# Edits to a minibinder against a Streptomycetaceae tetratricopeptide repeat protein

The target was a tetratricopeptide repeat protein from Streptomycetaceae.

Target sequence: MRDAEDIDVRGRLHTARELLAEGREREAAELVEYVLAHRTGLPAEDMAGSCGLSARLLALRGEQVRAGLLADLAVWLARSGTPGPCQARAFLDRAHTLHLLGDCEQALACLRTARELAPGHVPAPAPWEEPAQAS

Starting binder sequence: KKLTKKQKEKIELIKKKLFELLFGFDKIKKDENKNEFLDMILKKVKNWKEKLEAIFEAFGGDDDEVKEMLKFADRVIDYVEKEKKK

Computed backbone of the complex, before any changes:
Amino acid sequence: MRDAEDIDVRGRLHTARELLAEGREREAAELVEYVLAHRTGLPAEDMAGSCGLSARLLALRGEQVRAGLLADLAVWLARSGTPGPCQARAFLDRAHTLHLLGDCEQALACLRTARELAPGHVPAPAPWEEPAQAS
Amino acid sequence: KKLTKKQKEKIELIKKKLFELLFGFDKIKKDENKNEFLDMILKKVKNWKEKLEAIFEAFGGDDDEVKEMLKFADRVIDYVEKEKKK
Repeated sequence: MRDAEDIDVRGRLHTARELLAEGREREAAELVEYVLAHRTGLPAEDMAGSCGLSARLLALRGEQVRAGLLADLAVWLARSGTPGPCQARAFLDRAHTLHLLGDCEQALACLRTARELAPGHVPAPAPWEEPAQAS
Repeated sequence: KKLTKKQKEKIELIKKKLFELLFGFDKIKKDENKNEFLDMILKKVKNWKEKLEAIFEAFGGDDDEVKEMLKFADRVIDYVEKEKKK
């Protein structure tokens, strides 16, 4: 028998990240809410992914304190997942969150950590990663 | 090294509960019974902190993750207290 709920969760989280990259915040938030409403026993990896996306969404909405709390929590949740890509994803979500909150130094540190954890699985540099365009 | 499987499972459960609480906070902020819900949340987080403290003491006070989670619980309590003042 298939375990479609685990597959559906990861697919939806992947789609939510793509929606965020396109600036479609509301649609991304709806996917995260769906995941949480339909699964209360998510594996640590999926909880970490949901938490990291939630942090980014809250930062975009100006909920600075909650966003920072969720970004930190996503990294902790990912520690239990063990795969390099899961932990790297949590650091990527924290990096995006910290950038939105104005902490660019820590955002860059998180990006470096993500790349160290999963060198072949971290996407192209974030648009804000190249501050040198001011030269 | 040295957290038991049961202690690790408890820590993971607390992490998940904290996420669910923080994610669902928007509905609570808009409810006419906001302060009643916020007091309930403070009670839950303080209870989870007590459980973490028990693990910390049982482990001899030397686990970095539990220490970080205790500080995190304090940050959550502080956030909820500030929301009550709004």

All structures were computed, and every binding outcome was inferred from them rather than measured.

## F25E

The starting binder served as the template, the best design so far against which each variant was compared. In its first helix, Phe25 lay against target Arg66. F25E was predicted to be severely damaging. Glutamate found no stable partner, despite the nearby arginine. A further negative charge beside binder Asp26, which was already close to target Glu63, may have been unfavorable.

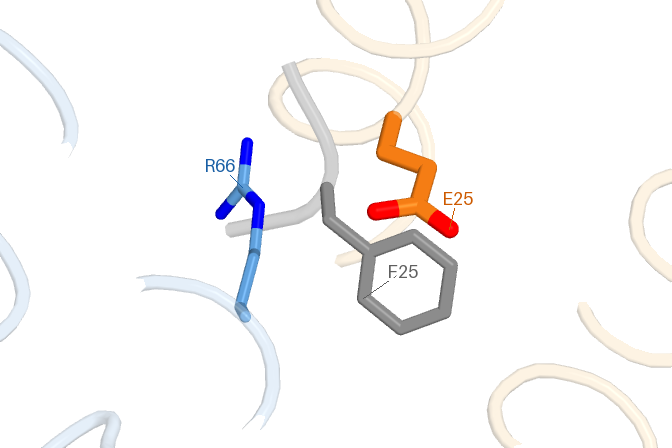
F25E beside target Arg66, with the old side chain in gray, the new one in orange and target residues in blue. These views use one predicted model apiece and draw its polar contacts as dashes; the text goes by what most predictions agree on, which may be fewer bonds.

## E65W

Glu65, in the binder's third helix, only grazed target Trp76 and Arg79. Computed binding went down with E65W. The indole rested against both residues, but binder Phe19 lost contact with target Ser50 and Leu70. The added surface perhaps failed to compensate for that rearrangement, or for removing an acid near Arg79.

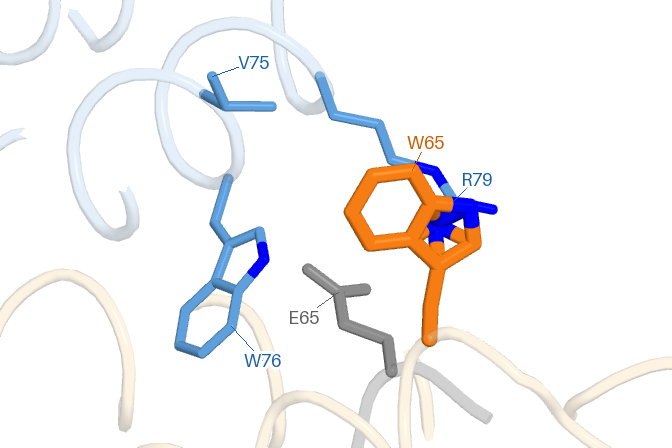
E65W with target Val75, Trp76 and Arg79.

## F72M

Binder Phe72, also in the third helix, sat against target Leu69, Leu73 and Trp76. The modelled interaction became much weaker with F72M. Methionine retained Leu73 and Trp76 but exchanged Leu69 for Asp72. A broad, rigid ring probably covered this hydrophobic patch better than a narrow, flexible chain.

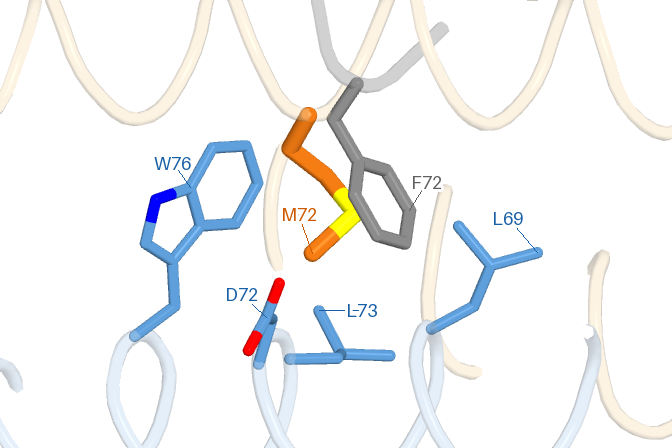
F72M with target Leu69, Asp72, Leu73 and Trp76.

## E68V

Glu68, a helical turn from Phe72 in the binder, packed against and hydrogen-bonded to target Trp76 and formed a salt bridge with Arg79. E68V was predicted to impair binding greatly. Valine made only marginal contact with Trp76. It was probably too short to replace the packing that glutamate supplied in this template, and it offered no polar group.

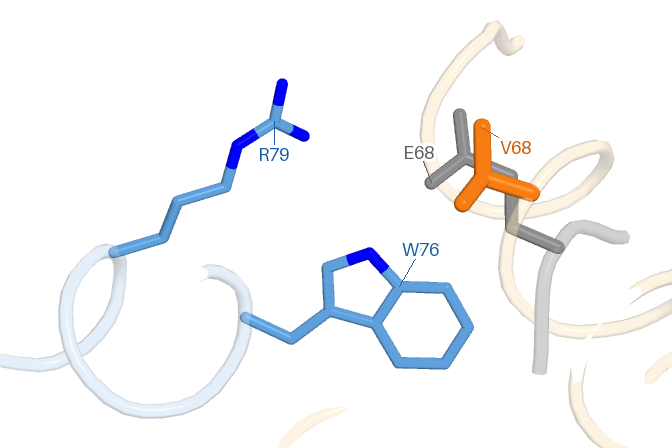
E68V with target Trp76 and Arg79.

## K29N

Lys29, in the binder's first helix, formed a salt bridge with Glu63 in a target loop while lying near the like-charged Arg66. K29N was predicted to be tolerated, and the template was kept. Asparagine made no lasting contact. The lost attraction and the relieved repulsion may have cancelled, or both may have been weak.

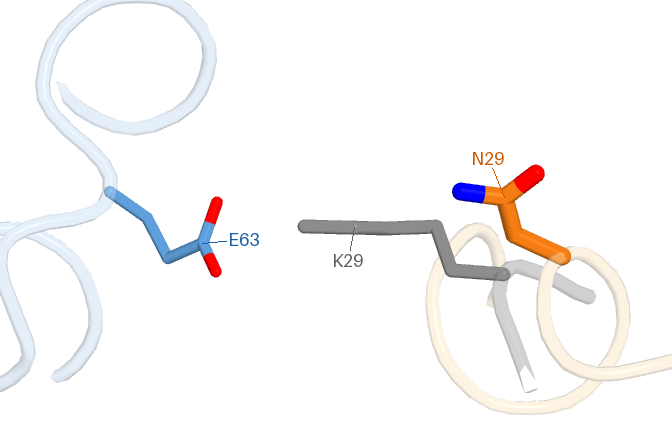
K29N with target Glu63.

## L22A

In the binder's first helix, Leu22 packed against target Leu69 and Leu70, and its backbone hydrogen-bonded to Arg66. The L22A variant underperformed in silico. Alanine only brushed Leu70 and Leu73, and the hydrogen bond disappeared. Leucine's reach probably both filled the hydrophobic surface and positioned the backbone for Arg66.

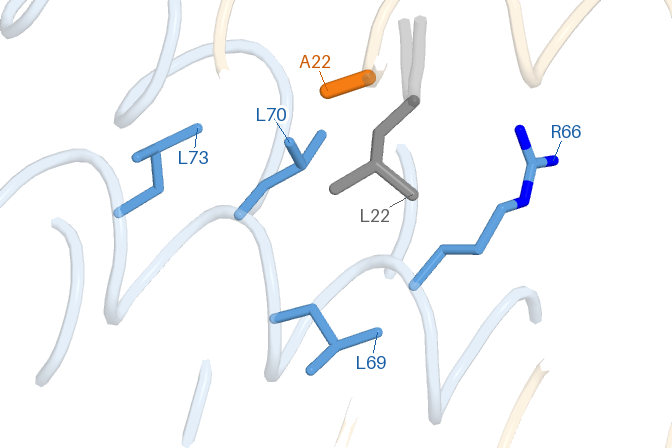
L22A with target Arg66, Leu69, Leu70 and Leu73.

## F25M

This edit replaced binder Phe25, the ring lying against target Arg66, with methionine. F25M was predicted to be advantageous and became the template. Met25 had no steady target contact, while binder Phe19 and Phe23 both reached target Arg39. Similar shifts had accompanied unfavorable edits, so the contacts did not explain the gain. The comparison with F25E suggested that the ring was dispensable and that an uncharged, nonpolar replacement suited the site better than an acid.

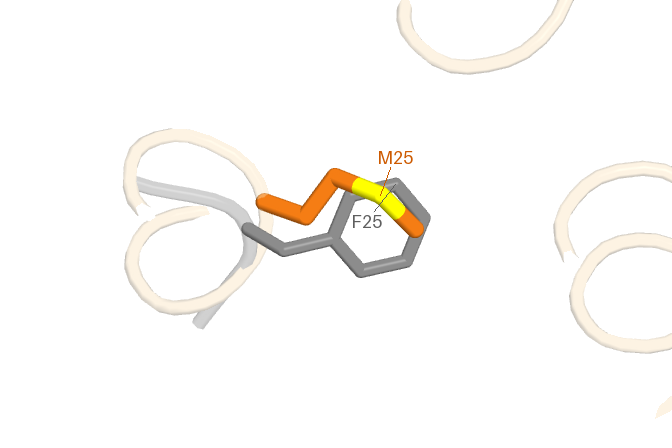
F25M, with the old binder laid onto the new pose and no target residue close enough to be drawn.

## E65K

In the F25M template, binder Glu65 made only glancing contact with target Arg79. Computed binding fell with E65K. Lysine had no persistent partner. Placing a positive charge near the arginine may have been unfavorable, and the result with E65W was also consistent with a preference for an acid here.

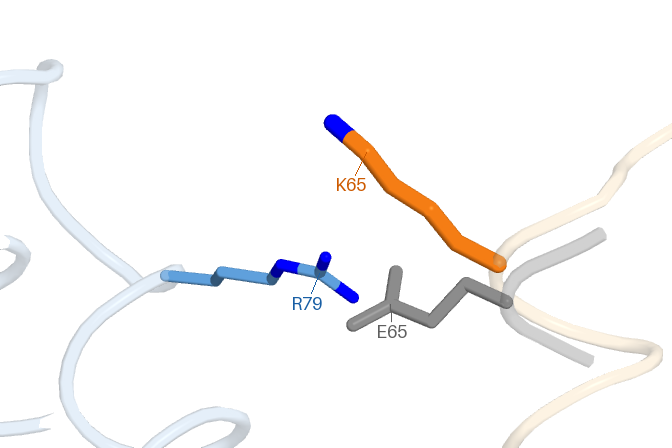
E65K with target Arg79.

## E68K

Binder Glu68 now lay at the margin of target Trp76 and Arg79, without its earlier hydrogen bond or salt bridge. E68K left computed binding about the same and was not adopted. Lysine just skimmed Trp76. Unlike E68V, this edit was made where glutamate was already largely disengaged, so there was probably little to lose.

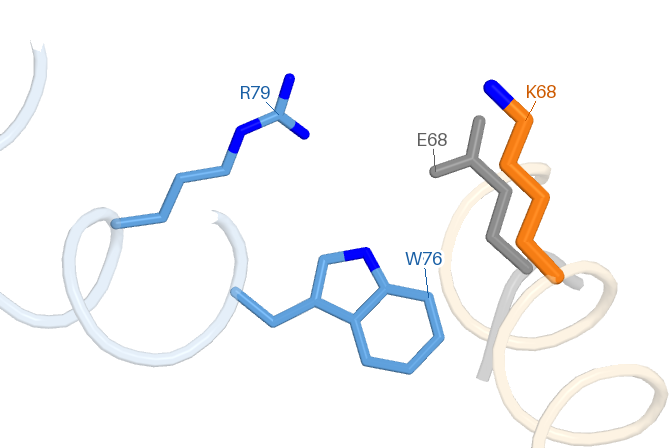
E68K with target Trp76 and Arg79.

## F19M

Phe19, in the binder's first helix, was nestled among target Leu36, Arg39, Met47, Cys51 and Leu77. The modelled interaction got weaker with F19M. Methionine kept Leu36, Met47 and Cys51 and reached Leu73, but no longer met Arg39 or Leu77. As at binder position 72, a flexible chain seemed to fill a wide, mostly nonpolar site less well than an aromatic ring.

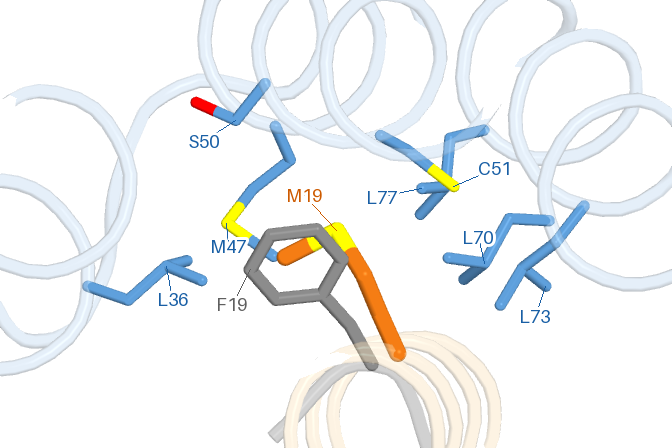
F19M, with the old binder laid onto the new pose, among target Leu36, Met47, Ser50, Cys51, Leu70, Leu73 and Leu77.

## D26R

Asp26, in the binder's first helix, formed a salt bridge with target Arg66. D26R was predicted to impair binding. Arginine paired with target Glu33 instead, but also came close to the positively charged Arg61. The new bridge apparently did not repay the lost one and the added repulsion, suggesting that this arginine-rich patch favored an acid.

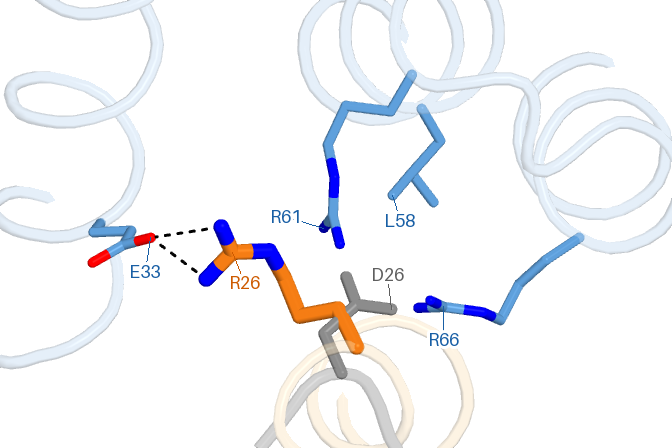
D26R, with the old binder laid onto the new pose, near target Glu33, Leu58, Arg61 and Arg66.

## F23I

Binder Phe23, a turn beyond Phe19, touched target Leu36, Arg39, Cys51, Ser54 and Leu70. The F23I variant outperformed the template in silico and replaced it, carrying F25M forward. Isoleucine touched only Leu36 and Leu70, but binder Leu22 now packed against target Arg66 and Leu69, and Met25 reached Arg66. The smaller side chain may have let the helix settle more closely, so that its neighbors gained more than the position itself gave up.

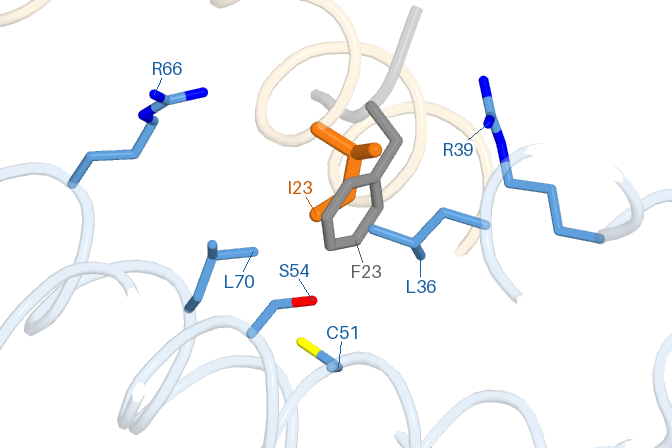
F23I with target Leu36, Arg39, Cys51, Ser54, Arg66 and Leu70.

## M69L

Met69, in the binder's third helix, leaned on target Trp76. M69L was predicted to be tolerated, with no advantage that warranted keeping it. Leucine made the same contact, suggesting that either medium-sized hydrophobic side chain could serve against the indole.

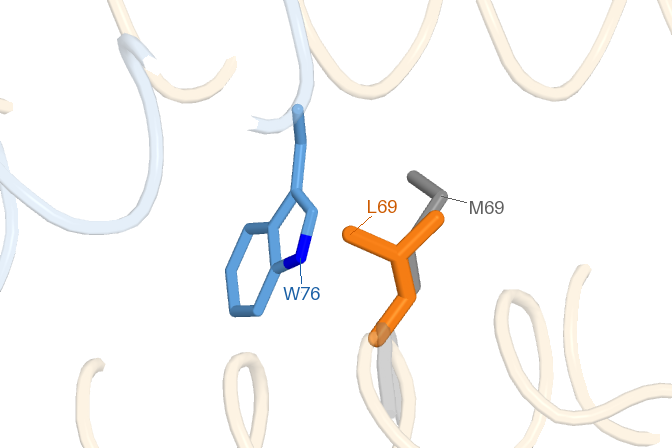
M69L with target Trp76.

## L22V

In the F23I/F25M template, binder Leu22 contacted target Arg66, Leu69 and Leu70 and had its backbone hydrogen bond to Arg66. Computed binding dropped sharply with L22V. Valine touched Leu70 and Leu73 but lost Leu69 and all contact with Arg66. Together with L22A, this suggested that hydrophobicity alone was insufficient and that leucine's length mattered. Valine's branching next to the backbone may also have suited the helix poorly.

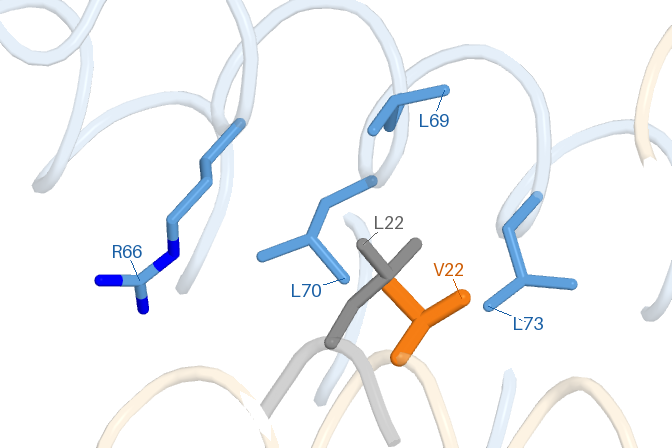
L22V with target Arg66, Leu69, Leu70 and Leu73.

## E20A

Glu20, in the binder's first helix, rested against Arg39 in a target loop without forming a salt bridge. E20A had no clear effect on predicted binding, and the template stood. Alanine scarcely reached Arg39. Elsewhere, binder Tyr79 gained a hydrogen bond to target Arg66, while binder Glu65 lost the salt bridge to Arg79 that it had in this template. The Glu20 contact was probably peripheral, although offsetting changes could not be excluded.

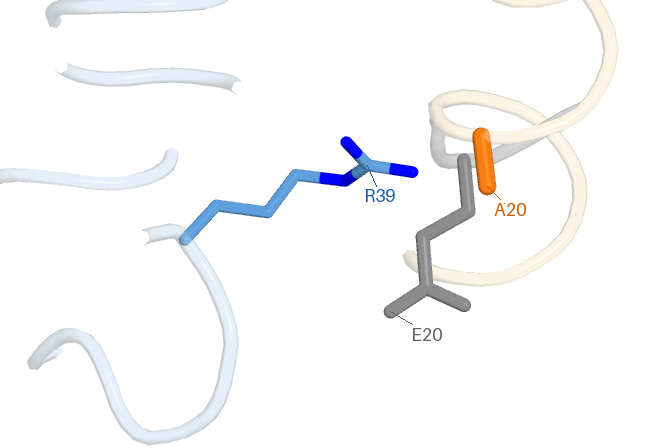
E20A with target Arg39.

## I23P

Binder Ile23 lay against target Leu36 and Leu70. I23P was predicted to be damaging. Proline retained only Leu36, and neighboring binder Leu22 lost its hydrogen bond to target Arg66 along with its packing on Arg66 and Leu69. Binder Phe19 gained a backbone hydrogen bond to target Arg39. Proline cannot donate the backbone hydrogen bond that a helix requires, and it probably distorted this segment.

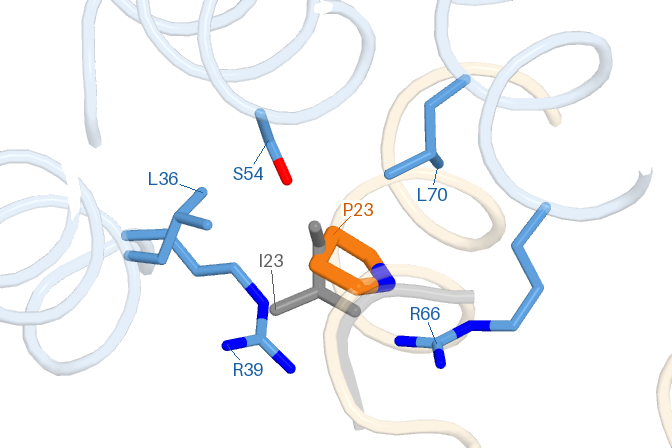
I23P with target Leu36, Arg39, Ser54, Arg66 and Leu70.

## E68R

In this template, binder Glu68 only brushed target Trp76. The modelled interaction was essentially unchanged by E68R, which was not retained. Arginine approached the like-charged target Arg79 without evident cost, perhaps because both long side chains could turn toward solvent.

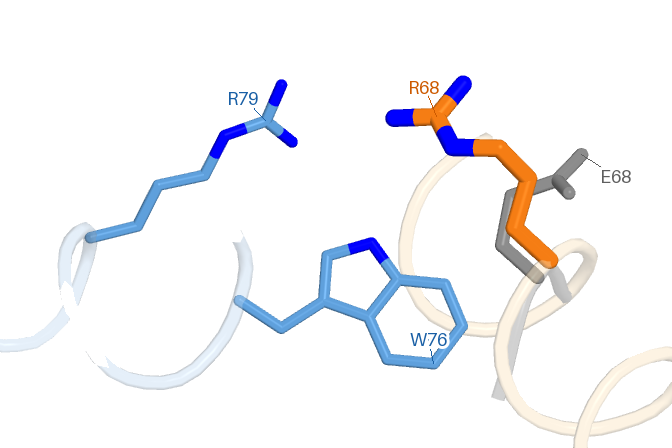
E68R with target Trp76 and Arg79.

## E68I

The same binder glutamate, at the fringe of target Trp76, was changed to isoleucine. E68I performed about as well as the template in silico and was not carried forward. Isoleucine packed against Trp76, while binder Glu65 lost its salt bridge to target Arg79, possibly an even trade. The contrast with E68V could reflect isoleucine's greater reach or the smaller role of Glu68 in this template.

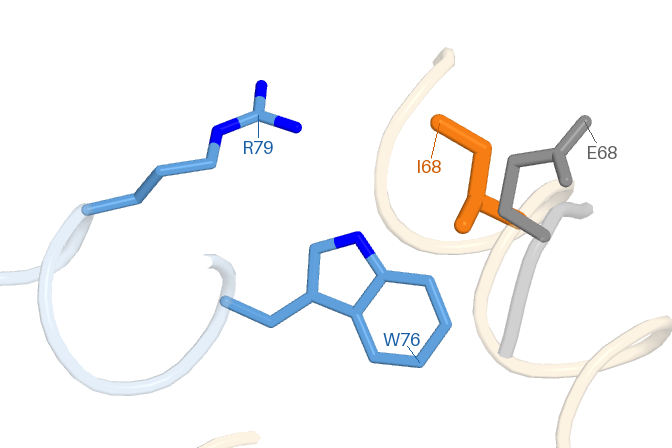
E68I with target Trp76 and Arg79.

## Final design

The best design overall was F23I/F25M. Its predicted binding was far better than that of the starting binder, and its interface was modelled with confidence.

Final binder sequence: KKLTKKQKEKIELIKKKLFELLIGMDKIKKDENKNEFLDMILKKVKNWKEKLEAIFEAFGGDDDEVKEMLKFADRVIDYVEKEKKK

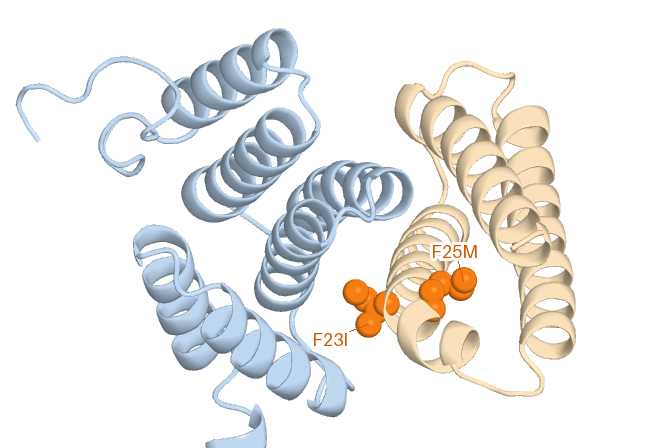
The final complex, with the target in pale blue, the binder in pale orange and the side chains that differ from the start as orange spheres.

## What the predictions favored

The predictions favored a hydrophobic core presented by the binder's first and third helices. Binder Phe19 covered the site around target Leu36, Met47 and Cys51, and Phe72 covered target Leu69, Leu73 and Trp76. Both rings were preferred to methionine. Binder position 22 called for leucine, which reached target Leu69 and Leu70 while its backbone bonded to Arg66. Larger was not always better, since isoleucine at position 23 and methionine at position 25 each outperformed phenylalanine in silico.

Around this core, the predictions favored acids facing target arginines: binder Asp26 near Arg61 and Arg66, and binder Glu65 near Arg79, although the latter salt bridge came and went. Binder positions 20, 29 and 69 accepted the replacements tried, as did position 68 once its glutamate had disengaged. Binder Glu12, Lys15, Lys16, Arg75, Val76 and Tyr79 also contacted the target but were never varied.

The changes to avoid in the binder, by these predictions, were methionine at 19 or 72, shorter side chains at 22, proline at 23, glutamate at 25, arginine at 26, lysine or tryptophan at 65, and valine at 68 where glutamate engaged target Trp76 and Arg79.